# Designing a nanobody against glycerol-3-phosphatase

The target is glycerol-3-phosphatase from Maricaulis: MRLDCEAVLFDMDGVLVNSNPAIEASWKAWCEVNGIDFAQMQPRLHGRKAVEVIRAFKPEADIEAEWQILIDQEMAMVGLTEPLPGAKDMLSALPEARWTIVTSAPLELARARLDAAGLPHPRLWVSARDVQRGKPAPDAFLLGAERLGHTPQDCLVIEDSRAGIEAALAGGFRSIMVGPDSETDPGASLRVLDLSGLTLFAGASGTLALATR

The starting binder is a nanobody, numbered sequentially along its chain: QVQLQESGGGLVQAGGSLRLSCATSTHLSNLDAVAWFRQAPGKEREFVAVLFLKVGYTDYANSVKNRFTISRDNAKNTVYLQMNSLKPEDTAVYYCAAKSRNLRVRNPDTYDNWGQGTQVTVSS

All structures and binding effects here are computed predictions, not laboratory measurements.

## The binder's CDR2 and CDR3 loops

Q: So if I introduce R104Y into the binder's CDR3, does binding go down?

A: Yes, it is predicted to drop. R104 only grazes target G79, A116 and A117, yet with tyrosine the binder finds no reliable pose. Such light contacts do not explain the loss. The starting design remains the running best.

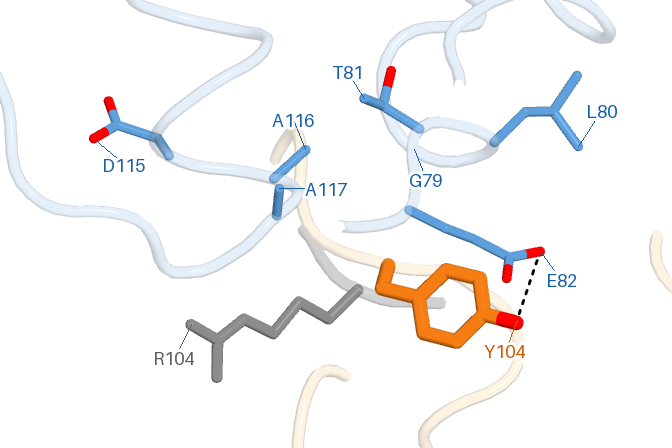
R104Y near target G79, E82 and A116, with the old side chain gray, the new one orange and target residues blue. Here and below, any dashes link polar atoms that lie close in one sampled model; the description keeps to bonds found in a majority of the models.

Q: Would F52P, in CDR2, strengthen how the binder grips the target?

A: No, it weakens the predicted grip. F52 rests against target M77 and L80, and proline leaves the pose uncertain. It probably removes hydrophobic packing and may also distort the loop.

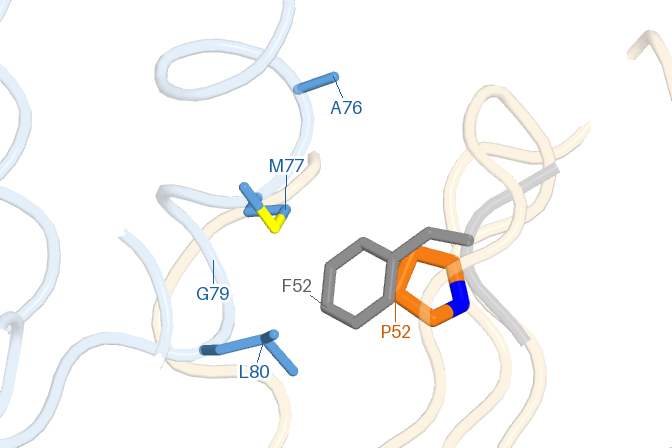
F52P beside target A76, M77 and L80.

Q: Would you expect N102W, in CDR3, to destabilise the complex?

A: Yes, the modelled complex is destabilised. N102 hydrogen-bonds to the backbone of target M75 and lies against target V78. Tryptophan yields no dependable pose, perhaps because its large ring fits poorly where the small amide sits.

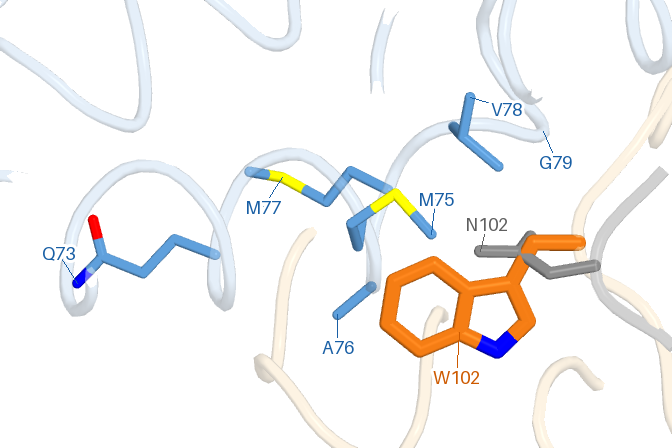
N102W laid onto the earlier design's pose, near target M75 and V78.

Q: In which direction do N102D and V105S together shift affinity?

A: Downward; predicted affinity drops, and the pose becomes unclear. Aspartate lacks the side-chain donor that N102 can offer target M75. Binder V105 touches target G79 and shares a backbone hydrogen bond with it; serine could keep that bond but offers less nonpolar surface. Either mutation could be responsible.

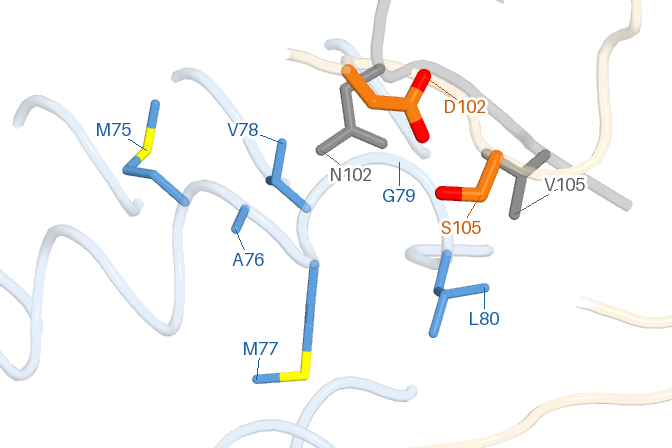
N102D and V105S near target M75, V78 and G79.

Q: Does the binder bind better with R106K in CDR3?

A: No, it is predicted to bind worse. R106 just brushes target E82, and lysine gives no settled pose despite keeping the charge. Arginine's reach or broad guanidinium group may matter, although this faint contact is thin evidence.

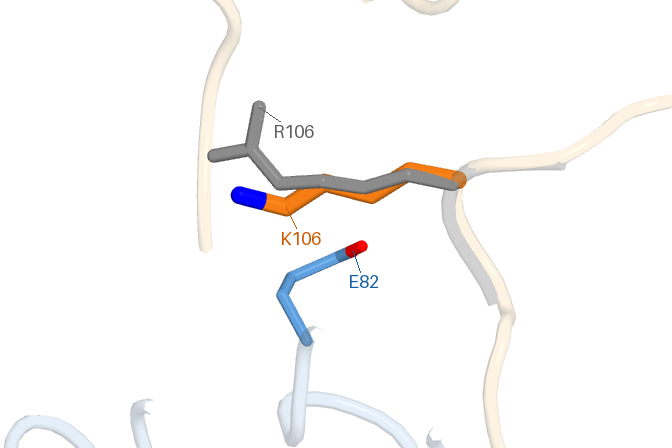
R106K laid onto the earlier design's pose, beside target E82.

Q: Is binding worse or better with Y57S in CDR2?

A: Worse, by prediction. Y57 leans on target A25 and M77, both in helices. With serine the binder cannot be placed reliably, plausibly because the side chain is too short to cover them.

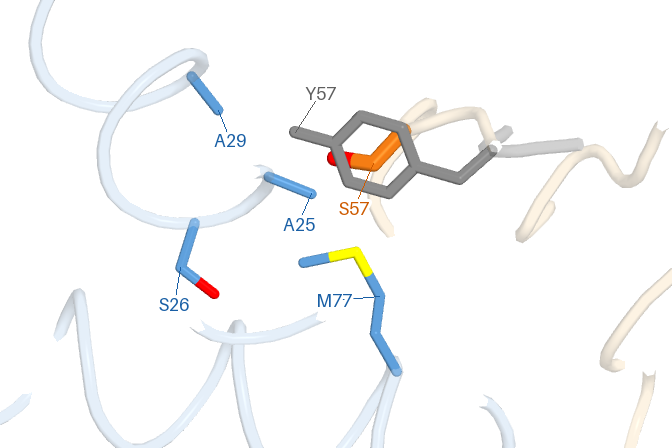
Y57S facing target A25, A29 and M77.

Q: If I introduce N102I, does binding go down?

A: Yes, computed binding drops, and no clear pose emerges. Isoleucine could in principle lie against target V78, but its side chain cannot hydrogen-bond to target M75. Together with N102W, this suggests that hydrophobic bulk is unwelcome here.

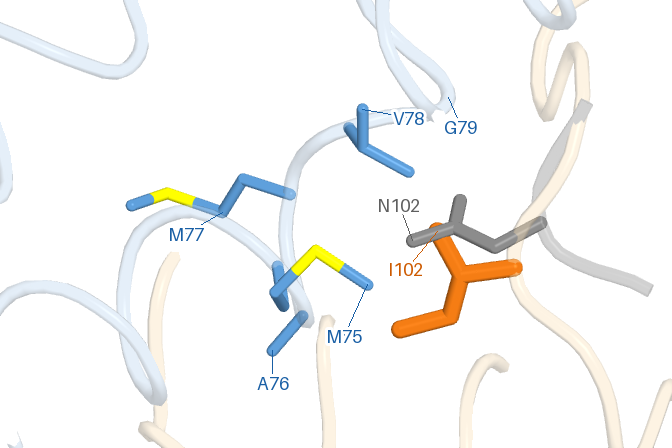
N102I near target M75 and V78.

Q: Would L103G, in CDR3, strengthen the binder's grip?

A: Yes, it strengthens predicted binding. L103 sits against target A116, whereas glycine only skims target G79. Binder D32, F52 and K54 all gain contact with target A76, while binder Y57, D59 and N102 lose their packing against target M77, L80 and V78, respectively. Removing the side chain may let the binder settle differently. The L103G design becomes the running best.

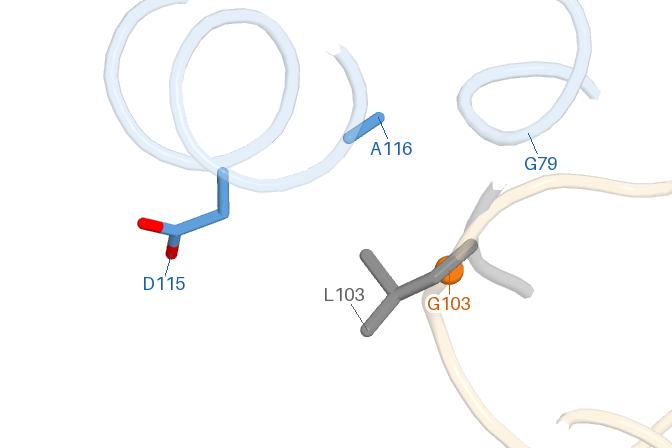
L103G near target G79, D115 and A116.

## Around target A76, M77 and G79

Q: Would you expect V55L, in CDR2, to destabilise this complex?

A: Yes, it is predicted to be less stable. V55 nestles among target A29, Q73 and M77. Leucine is also hydrophobic, yet leaves the pose unresolved, suggesting a space that suits the shorter valine.

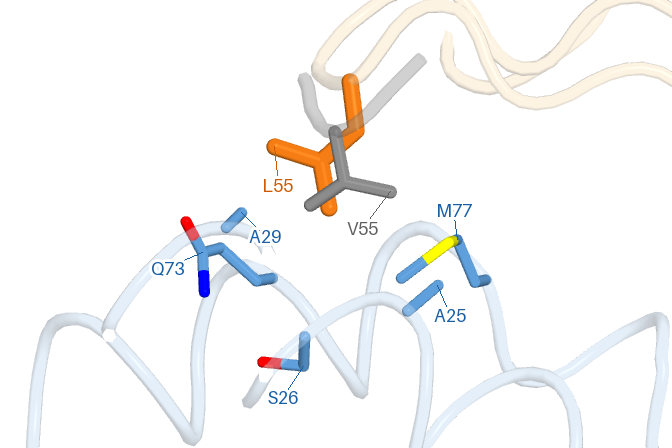
V55L among target A29, Q73 and M77.

Q: Which way does F52L shift affinity?

A: Downward; expected affinity falls. Leucine keeps F52's contacts with target M77 and L80 but loses target A76, as do binder D32 and K54. Binder V55 also leaves target A29. Binder Y57, D59 and R104 pick up target M77, L80 and A116, respectively, apparently without making up for the missing ring.

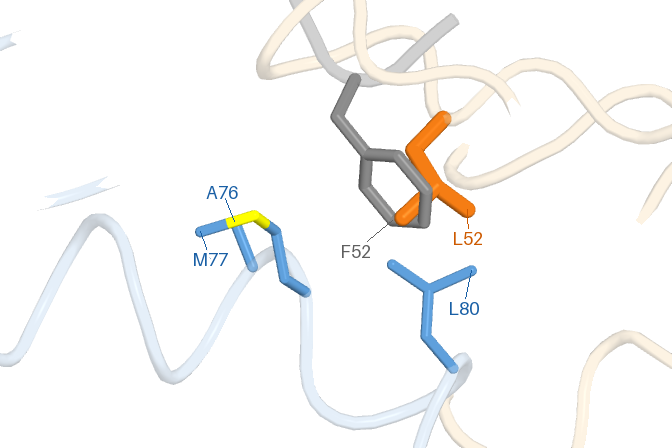
F52L beside target A76, M77 and L80.

Q: Does the binder bind better with F52K and V55W together?

A: No, far worse in the prediction, with no credible pose. Lysine brings a charge to where F52 covers target A76, M77 and L80, while tryptophan may crowd V55's place by target A29 and Q73. This trial cannot separate their effects.

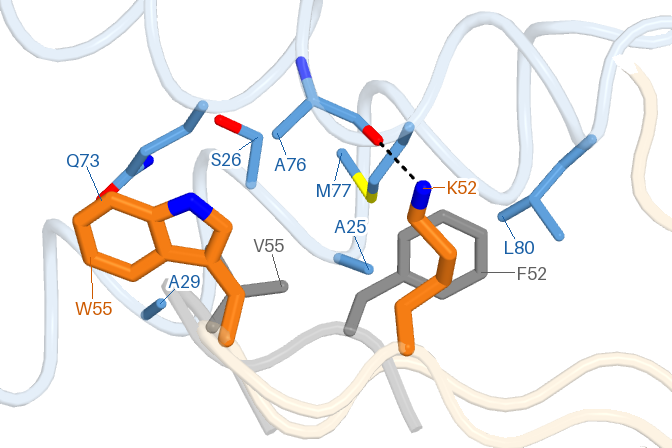
F52K and V55W near target A29, Q73, M77 and L80.

Q: Is binding worse or better with G103A in CDR3?

A: Neither; predicted binding is about the same. Alanine, like glycine, merely grazes target G79. Target A76 trades binder D32, F52 and K54 for V55, while binder Y57 and N102 regain target M77 and V78. Smallness may therefore matter more here than glycine's flexibility. The running best keeps G103.

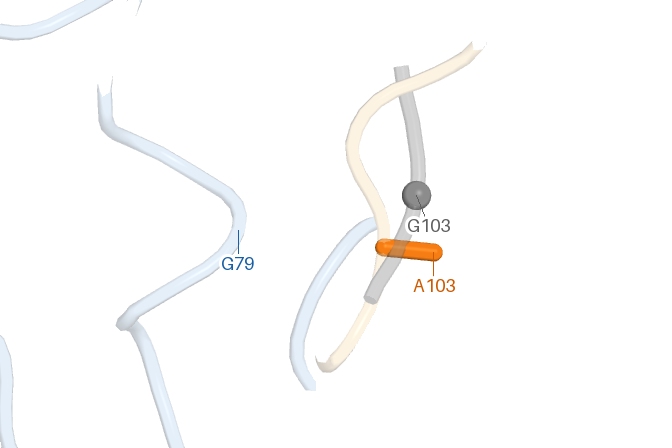
G103A beside target G79.

## CDR2 on the target helices, CDR3 by the adjoining loop

Q: So if I introduce Y57M and N102D together, does binding go down?

A: No, it is predicted to go up. The pose shifts: Y57 lies against target A25 and L80, whereas M57 meets target Q73 and M77. N102's faint touch on target V78 gives way to no steady contact for D102. Binder V55 swaps target A29 for A76, binder D59 gains target L80, and binder D32 and K54 release target A76.

Flexible methionine may suit this helical surface, but neither mutation can be credited alone. Both join L103G in the running best.

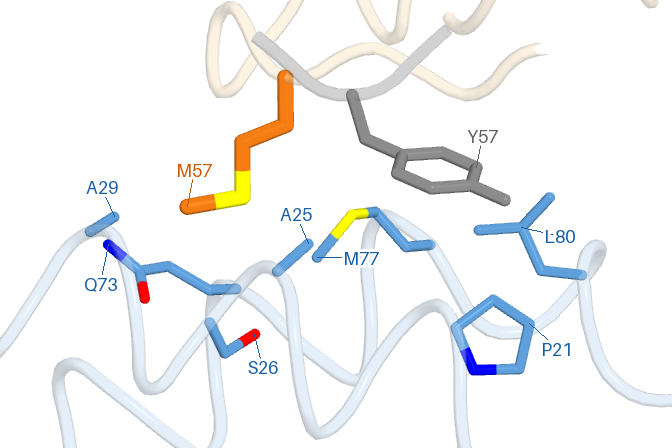
Y57M near target A25, Q73, M77 and L80.

Q: Would F52G strengthen the grip?

A: No, the modelled grip weakens greatly. F52 still covers target A76, M77 and L80. Glycine presumably leaves that nonpolar patch bare, and no trustworthy pose remains.

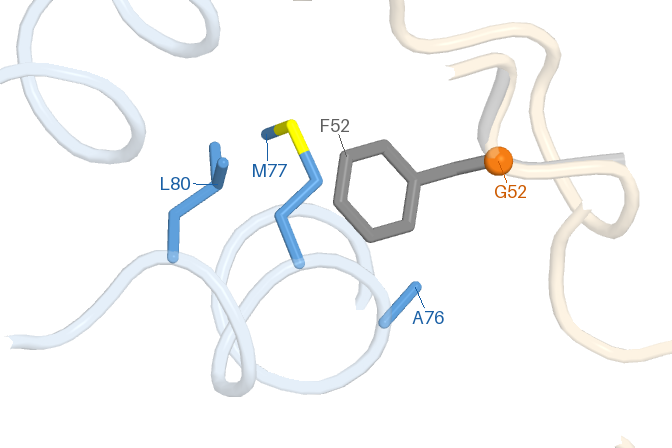
F52G laid onto the earlier design's pose, by target A76, M77 and L80.

Q: Would you expect M57Y with R104Y to destabilise the complex?

A: Yes, the prediction is a far less stable complex. In the running best, M57 contacts target Q73 and M77, while R104 lies along target E82 and P83 and forms a salt bridge with E82. The variant has no definite pose. Tyrosine cannot supply that bridge, a plausible cost, though reverting position 57 may also contribute.

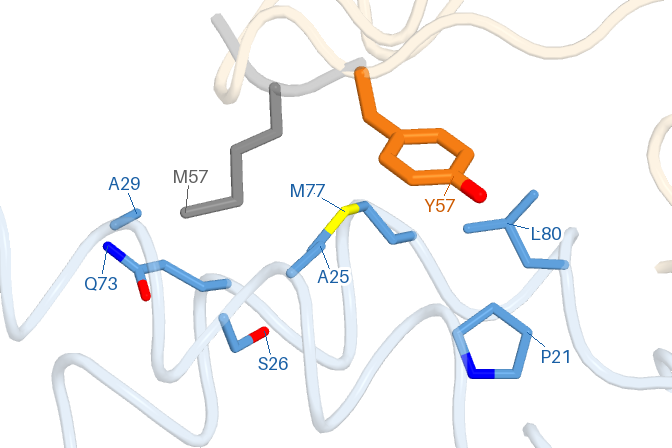
M57Y near target A25, Q73 and M77.

Q: In which direction does F52M shift affinity?

A: Sharply downward, as computed. Methionine is hydrophobic, yet putting it in F52's place over target A76, M77 and L80 leaves the pose in doubt. The patch seems to need the broad, rigid shape of a ring as well.

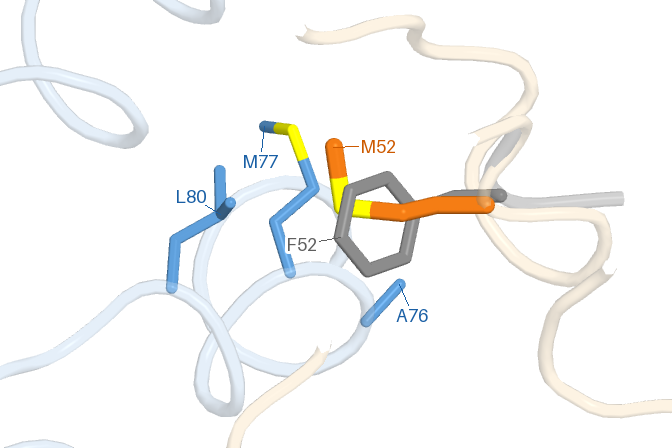
F52M laid onto the earlier design's pose, by target A76, M77 and L80.

Q: Does the binder bind better with D59Y in CDR2?

A: Yes, it is predicted to bind far better. D59 contacts target L80; tyrosine keeps that contact and also reaches target P21. An aromatic ring probably suits these nonpolar residues better than a carboxylate does. In CDR3, R106 gains a hydrogen bond to the backbone of target L80 and a salt bridge with target E82. D59Y joins the running best.

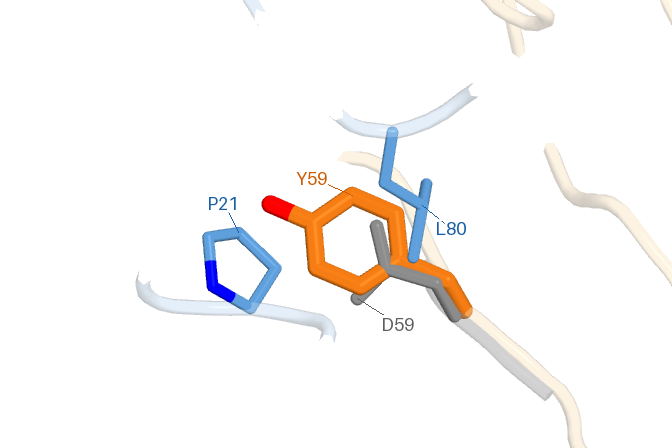
D59Y beside target P21 and L80.

## The whole interface

The best design overall carries Y57M, D59Y, N102D and L103G, and is predicted to bind far better than the start: QVQLQESGGGLVQAGGSLRLSCATSTHLSNLDAVAWFRQAPGKEREFVAVLFLKVGMTYYANSVKNRFTISRDNAKNTVYLQMNSLKPEDTAVYYCAAKSRDGRVRNPDTYDNWGQGTQVTVSS

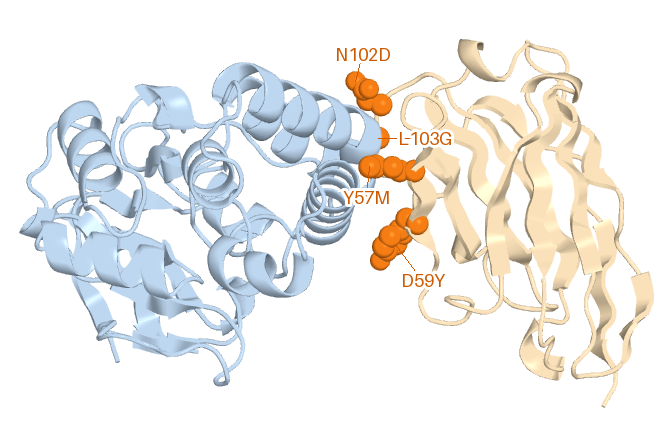
The final complex, with the target pale blue, the binder pale orange and side chains that differ from the start as orange spheres.

Against the target's helices, the predictions favor a largely hydrophobic CDR2. Binder F52 covers target M77 and L80, and compact V55 meets target Q73 and A76. Flexible M57 spans target A25, Q73 and M77, while aromatic Y59 reaches target P21 and L80.

In CDR3, they favor arginines at 104 and 106, both paired with target E82, and V105, whose backbone bonds to target G79. Binder position 103 does best small, as glycine or alanine. Aspartate at 102 is accommodated alongside M57 and G103, though its own contribution is unknown.

The predictions argue against replacing the binder's F52, even with leucine or methionine, enlarging V55, shortening position 57 to serine, putting hydrophobic bulk at 102, or exchanging either arginine.